Client: The target is the bacterial UPF0102 protein FN1370.

Target sequence: MNTREIGNEYEDKSVEILVKEDYKILERNYQNKFGEIDIIAEKNKEIIFIEVKYRKTNKFGYGYEAVDRRKIMKILKLANYYIQSKKYQDYKIRFDCMSYLGDELDWIKNIVWGDEVGF

Starting binder: MKLSEEDKKILLEKKDKVYEFAEEIGDIIFESEDLDEFLERMKELQKDPDFREILRAIFGEEAEGGEDIAIMVSFSMLGKASAEYIIKKAEQ

Co-folded model of the target and the binder:
Amino acid sequence: MNTREIGNEYEDKSVEILVKEDYKILERNYQNKFGEIDIIAEKNKEIIFIEVKYRKTNKFGYGYEAVDRRKIMKILKLANYYIQSKKYQDYKIRFDCMSYLGDELDWIKNIVWGDEVGF
Amino acid sequence: MKLSEEDKKILLEKKDKVYEFAEEIGDIIFESEDLDEFLERMKELQKDPDFREILRAIFGEEAEGGEDIAIMVSFSMLGKASAEYIIKKAEQ
């Protein structure tokens, strides 16, 4: 199974989880001049930009990977463009990573503003 | 968005600042090369008491908890279009 097919499986699984949690899926595999994002979803006037990451298994057993910091900046620019172009000006925004290690999901919320970022 | 009469007064009194902050946030988003630069510039902006007061007027009780930073950055990323929307709501 190639990388695209593996990513599609985890993206599909992520969408199912989001829908079960009452999120509305706005976009899948969205691209603009700043970059790309796997899923854009909405709940309670909050739009969530979601990166899906996958590792099958490794002998070190790590649970999740942090999103690369330079990619986060591209996602911020993408999100700003998306919000303005779609007229979601009064929505809150959040950035999440749904990180899989095999079948185990670690849904990391607020990857820009989490405990490690600090405001 | 639900604005109290006190919040509307604050936003209208500081209308020029609302637009200035929205423009500056847009500049920070497009000028920053990486997340560290972006966060550093946003932290400097957050030291401005007018900025903090405007965010509290817009987001109210949600801005008082541990989510202040997420709310502030959400507003920061919306830019000038959000400033126009917010001012129009305050004028109602």

All structures and binding outcomes here are computed predictions, not measurements.

Would Q46L/Y85N help or hurt the interaction? Binder Q46 has no steady contact, while Y85 hydrogen-bonds to target D90 and rests against it.

Consultant: Neither, really, as predicted, so the starting binder remains our reference. L46 makes no steady contact, and N85 still touches D90 in a shifted pose. The lost hydrogen bond seems dispensable here.

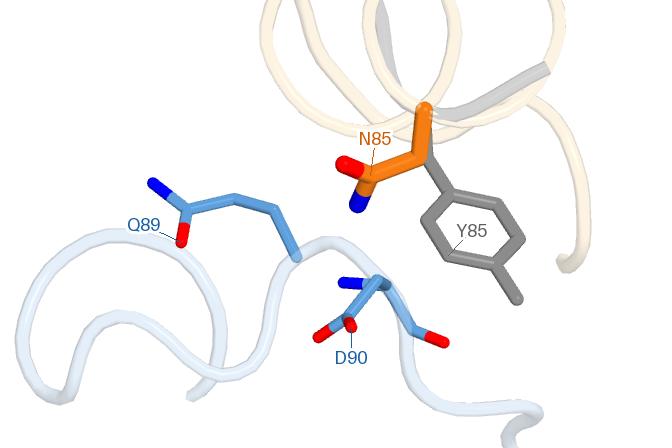
Y85N near target Q89 and D90, with the old side chain gray, the new orange and target residues blue. Only one of the repeated predictions is pictured each time, with dashes for its possible hydrogen bonds; the text goes by what most predictions agree on, which may be fewer bonds.

Client: Does I29Y/D34N make this a better binder? I29 lies against target K77 and N80, and D34 grazes target M73.

Consultant: No, it is predicted to be worse. No reliable pose emerges. Tyrosine may be too bulky, but either substitution could be responsible.

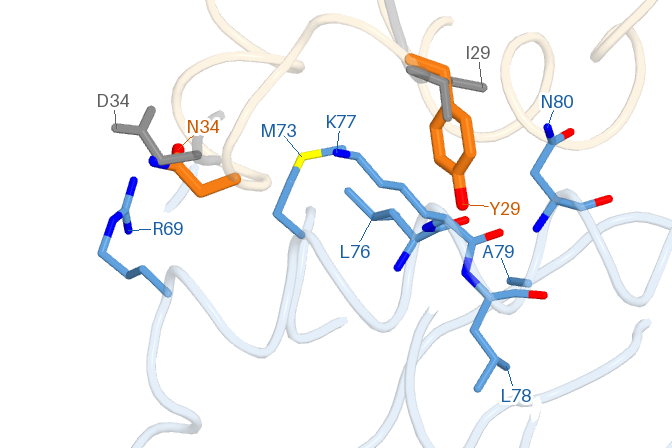
I29Y/D34N overlaid on the reference pose, near target M73, K77 and N80.

Client: By your estimate, does L78Y/S82M strengthen, weaken or preserve binding? Both original residues touch target Q89, and L78's backbone hydrogen-bonds to target Q84.

Consultant: Weakens, by this estimate. The pose is uncertain, so crowding by two larger side chains is only a guess.

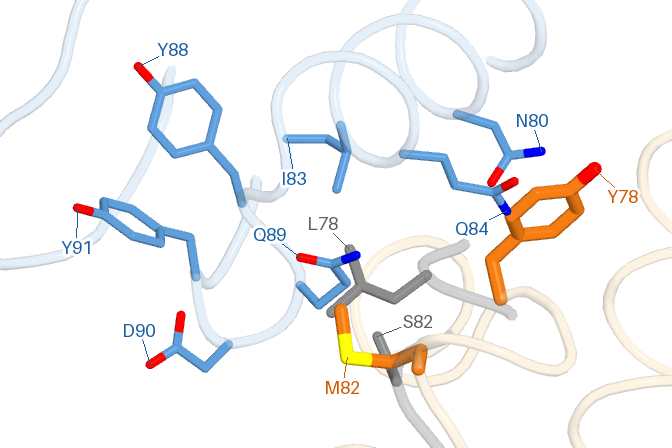
L78Y/S82M overlaid on the reference pose, near target N80, Q84 and Q89.

Client: Would S82G alone help or hurt, given that serine's contact with target Q89?

Consultant: Neither, in the prediction. Glycine gives up the contact and the pose shifts, suggesting the serine contributes little.

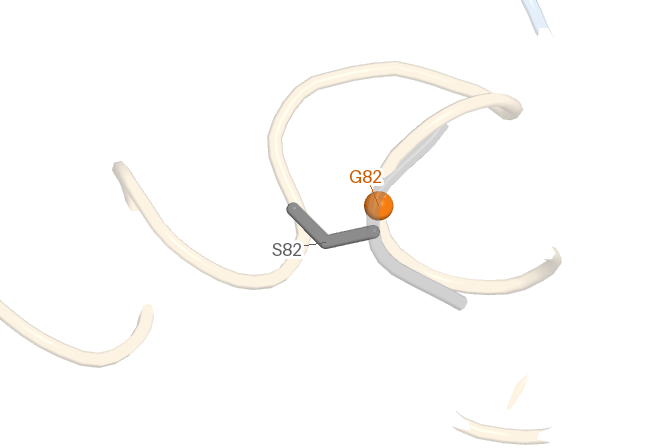
S82G, with the reference laid onto the mutant's pose.

Client: Does L78S/S82G make a better binder? It also replaces the leucine lying against target Q89.

Consultant: Yes, a far better one by prediction, and it becomes the reference. S78 keeps the backbone bond to target Q84 and adds a hydrogen bond to target N80. The pose shifts, with binder F30 and S76 gaining hydrogen bonds to target K77 and Q89, respectively. Since S82G alone is neutral, L78S probably drives the gain: a small hydroxyl side chain may suit these amide neighbours better than leucine.

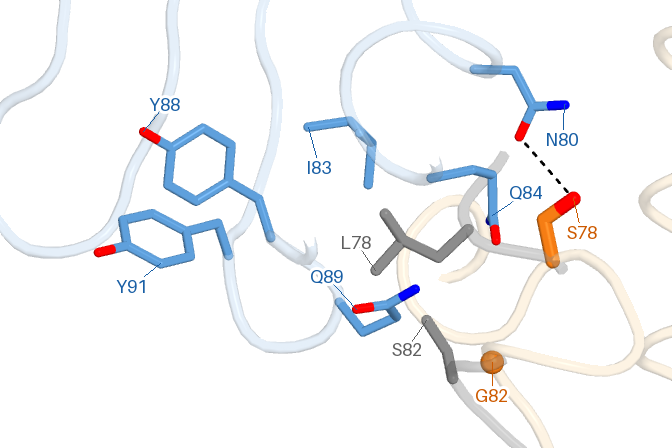
L78S/S82G near target N80, Q84 and Q89.

Client: What is your estimate for I29E/M72V? I29 touches target K77 and N80, and M72 touches target I93 and W113.

Consultant: It greatly weakens predicted binding, leaving no dependable pose. Partly burying a charge or shortening the methionine could each cost nonpolar contact.

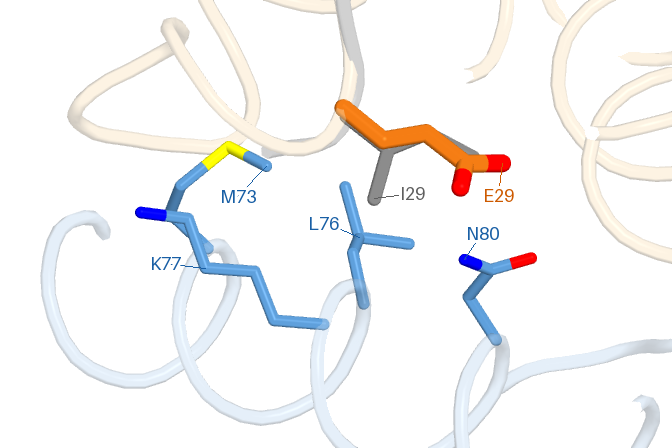
I29E overlaid on the reference pose, near target L76, K77 and N80.

Client: Would L35F/D36N help or hurt? L35 sits against target I72, and D36 forms a salt bridge with target R69.

Consultant: Hurt badly, the prediction says. F35 now leans on R69, which the neutral N36 only brushes. Losing the charge pair is a plausible cause, though the ring could contribute.

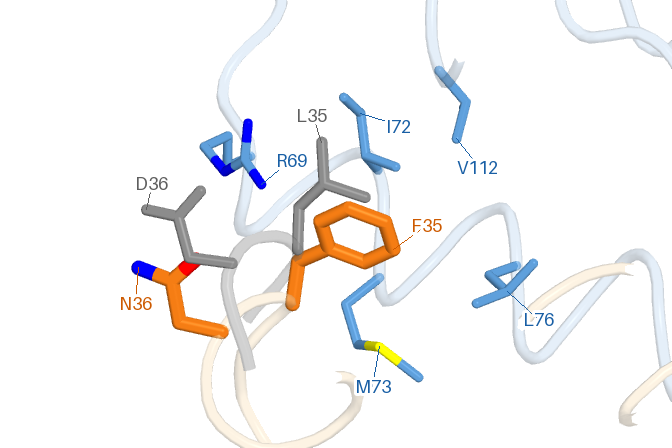
L35F/D36N near target R69 and I72.

Client: Does L35F/E62D improve the binder? Besides L35's contact with target I72, it involves E62's salt bridge to target K92.

Consultant: No, predicted binding is about the same. F35 settles against target I72, L76 and V112, while the shorter D62 loses contact. That bridge looks expendable and phenylalanine tolerable, which points to D36N in the previous mutant.

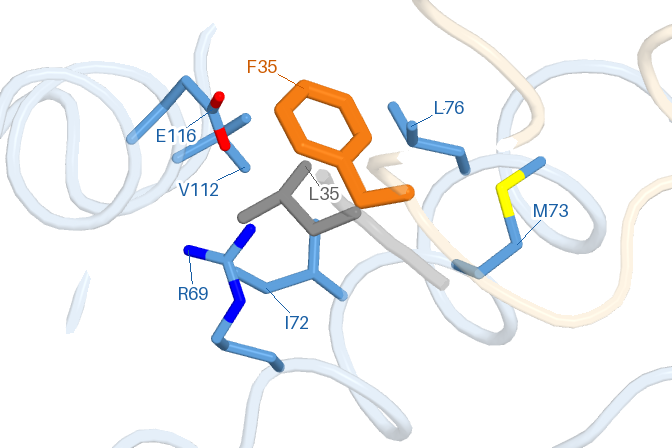
L35F near target I72, L76 and V112.

Client: Could you estimate whether F30L/M72Q strengthens, weakens or preserves binding? F30's backbone bonds to target K77, and M72 rests on target I93 and W113.

Consultant: Strengthens, by this estimate, and both substitutions enter the reference. L30 keeps the backbone bond and touches target F34. Q72 hydrogen-bonds to the backbone of target Y91 and I93. Its amide may satisfy an exposed strand edge, as methionine cannot, but neither substitution is isolated.

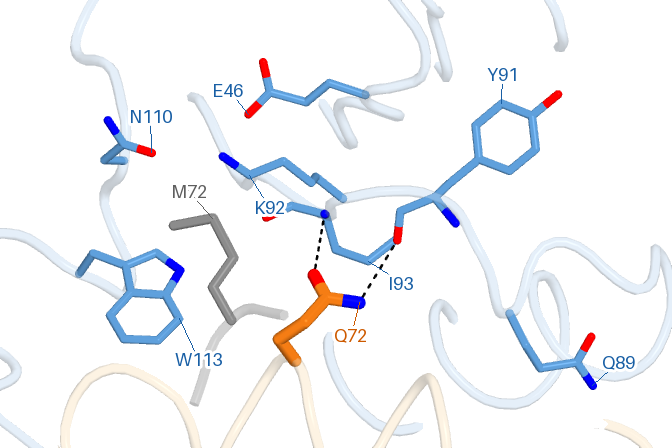
M72Q near target Y91, I93 and W113.

Client: Would E67V help or hurt? E67, in the binder's fourth helix, touches target F119 and hydrogen-bonds to its backbone.

Consultant: Neither, as modelled. Valine loses the bond and hardly reaches F119, so holding the target's chain end appears unimportant.

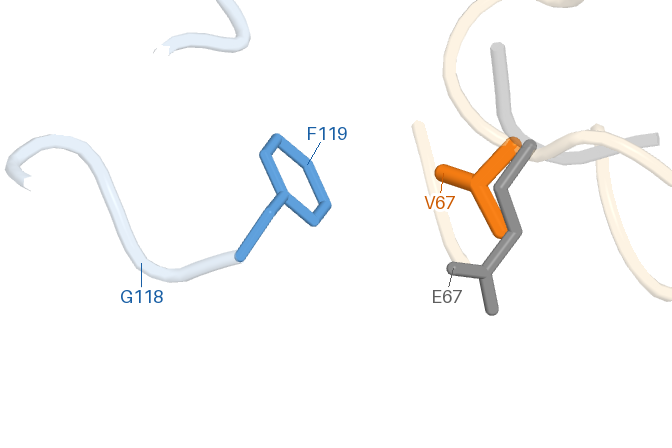
E67V near target G118 and F119.

Client: Does M1V make a better binder? M1's backbone hydrogen-bonds to target D90.

Consultant: No, it is predicted to be no different. V1 only skims D90. A bond from a potentially mobile terminus may be worth little.

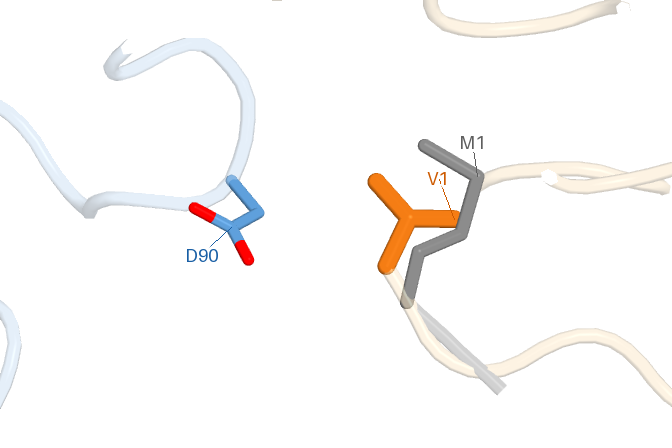
M1V near target D90.

Client: How do you expect M1H/I29Q to affect binding? M1 bonds to target D90, and I29, in the first helix, meets target K77 and N80.

Consultant: I expect weaker binding. H1 has no steady contact. Q29 hydrogen-bonds to N80, but binder S78 loses its own bond there, and binder F38 leaves target L76. Glutamine may be competing for N80, although M1H could contribute.

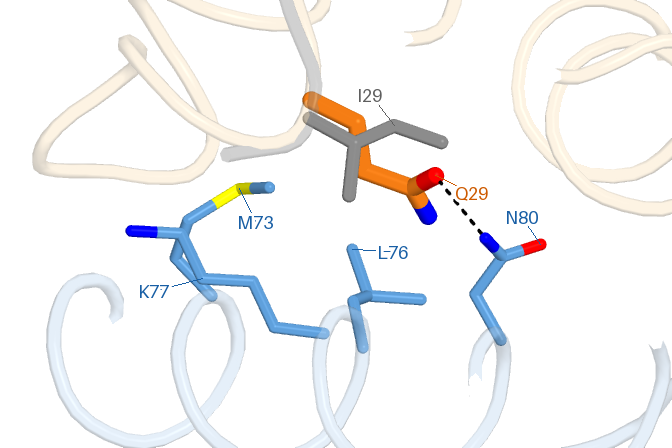
I29Q near target L76, K77 and N80.

Client: Would F38A/E67M help or hurt? F38, in the second helix, covers target M73 and L76, while E67 holds target F119.

Consultant: Hurt, by prediction. A38 retains M73 but loses L76, and M67 touches F119 without the hydrogen bond. Since position 67 tolerates valine, I suspect the missing ring, which covers more nonpolar surface than alanine can.

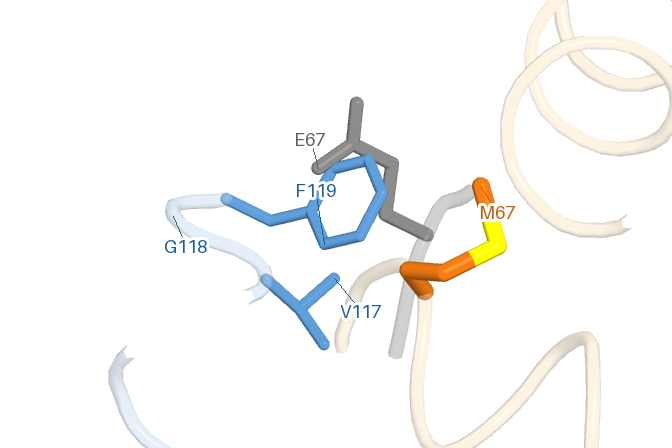
E67M near target V117, G118 and F119.

Client: Does G82N/Y85Q improve the binder? In its fifth helix, G82 grazes target Q84 and Q89, while Y85 lies against target Q89 and D90, hydrogen-bonding to the latter.

Consultant: No, predicted binding is worse. N82 meets Q89, but Q85 scarcely reaches either partner, and binder F75 loses contacts with target Q84 and F95. Losing the ring or adding bulk at 82 may unsettle this region.

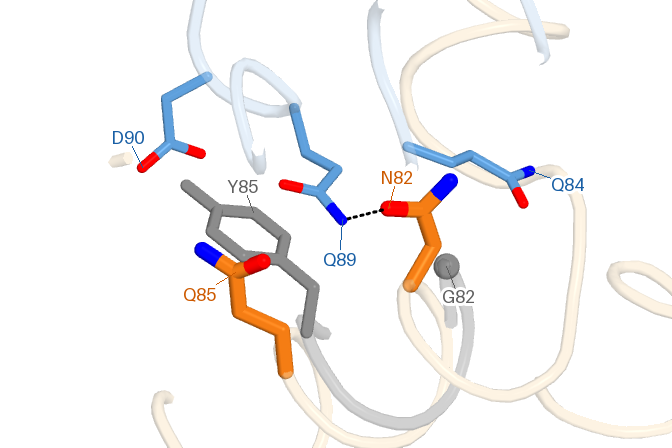
G82N/Y85Q near target Q84, Q89 and D90.

Client: What is your best estimate for E67W/A81E? E67 bonds to target F119, and A81 lightly touches target Q84 and Q89.

Consultant: Binding is preserved, by this estimate. W67 rests on F119 and E81 makes only glancing contacts. Both positions seem peripheral enough to accept larger residues.

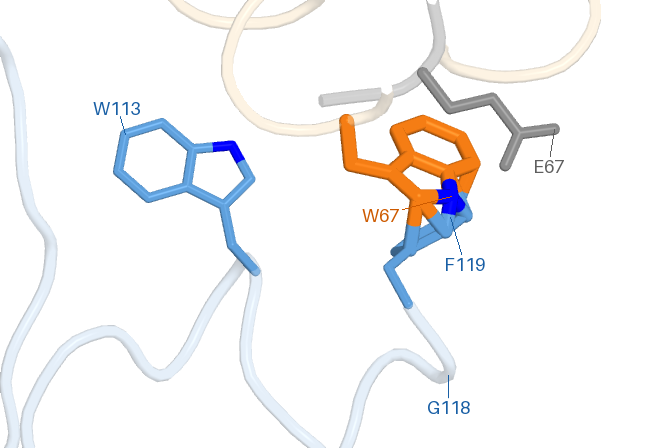
E67W near target W113, G118 and F119.

Client: Would E33R/F38R help or hurt? E33 brushes target R70 and M73, and F38 sits on target M73 and L76.

Consultant: Hurt severely, in the prediction, with no trustworthy pose. Arginine at 38 would put charge on a nonpolar patch, and at 33 it might repel R70.

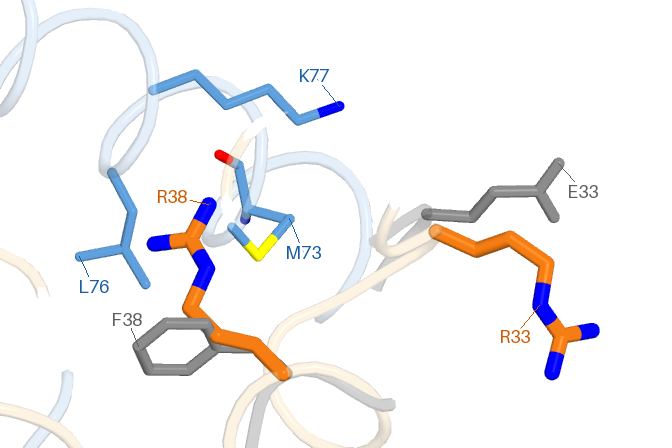
E33R/F38R overlaid on the reference pose, near target M73, L76 and K77.

Client: Does E67M alone make a better binder, replacing the glutamate that bonds to target F119?

Consultant: No, computed binding is much the same. M67 lies against target V112, W113 and E116 instead. This implicates F38A in the earlier F38A/E67M loss.

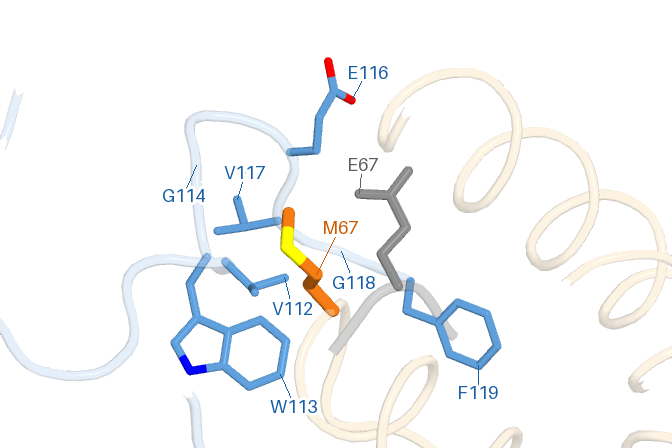
E67M near target V112, W113 and E116.

Client: Would you estimate that S76K strengthens, weakens or preserves binding? S76, in the fourth helix, hydrogen-bonds to the backbone of target Q89.

Consultant: Strengthens, by this estimate, so it joins the reference. K76 keeps that bond, while binder S74 gains a backbone bond to target N80 and binder F75 reaches target I83. Lysine's longer reach may let the helix seat better, though its own contact does not explain the gain.

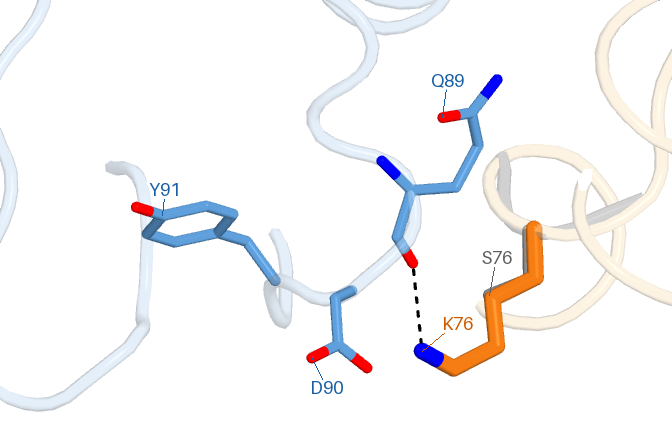
S76K near target Q89, D90 and Y91.

Client: Which design ranks best overall?

Consultant: The one carrying F30L/M72Q/S76K/L78S/S82G. Its interface is confidently modelled, and its predicted binding is far better than the starting binder's.

Its sequence: MKLSEEDKKILLEKKDKVYEFAEEIGDIILESEDLDEFLERMKELQKDPDFREILRAIFGEEAEGGEDIAIQVSFKMSGKAGAEYIIKKAEQ

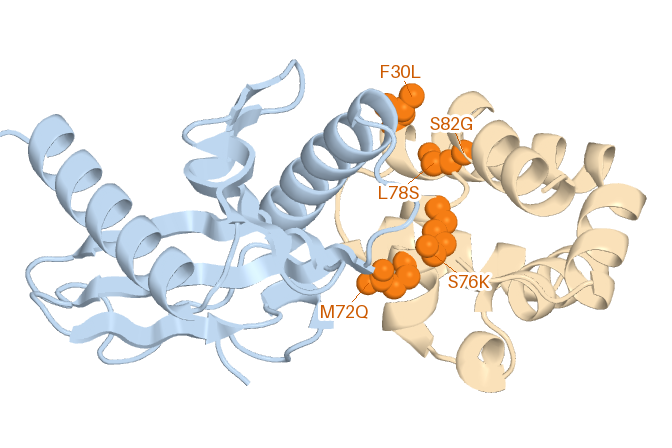
The final complex, with the target pale blue, the binder pale orange and substituted side chains as orange spheres.

Client: What does this target want from a binder?

Consultant: The predictions favor nonpolar side chains against the target helix bearing I72, M73 and L76: isoleucine at binder position 29, leucine or phenylalanine at 35, and phenylalanine at 38. Binder F75 spans that helix and target strand residues I93 and F95, though no mutant tests it.

Around this core, they favor aspartate at 36 to pair with target R69, and a small polar serine at 78 for target N80, alongside glycine at 82. Glutamine at 72, introduced with leucine at 30, and lysine at 76 offer hydrogen bonds to the target's backbone at I93 and Q89. Tyrosine at 85 looks worth keeping in this pose.

Binder positions 62, 67 and 81 appear tolerant. The predictions argue against shrinking or charging 38 and neutralizing 36. Less certainly, because the evidence comes from paired substitutions, they disfavor polar or bulky replacements at 29 and large residues at 78 and 82.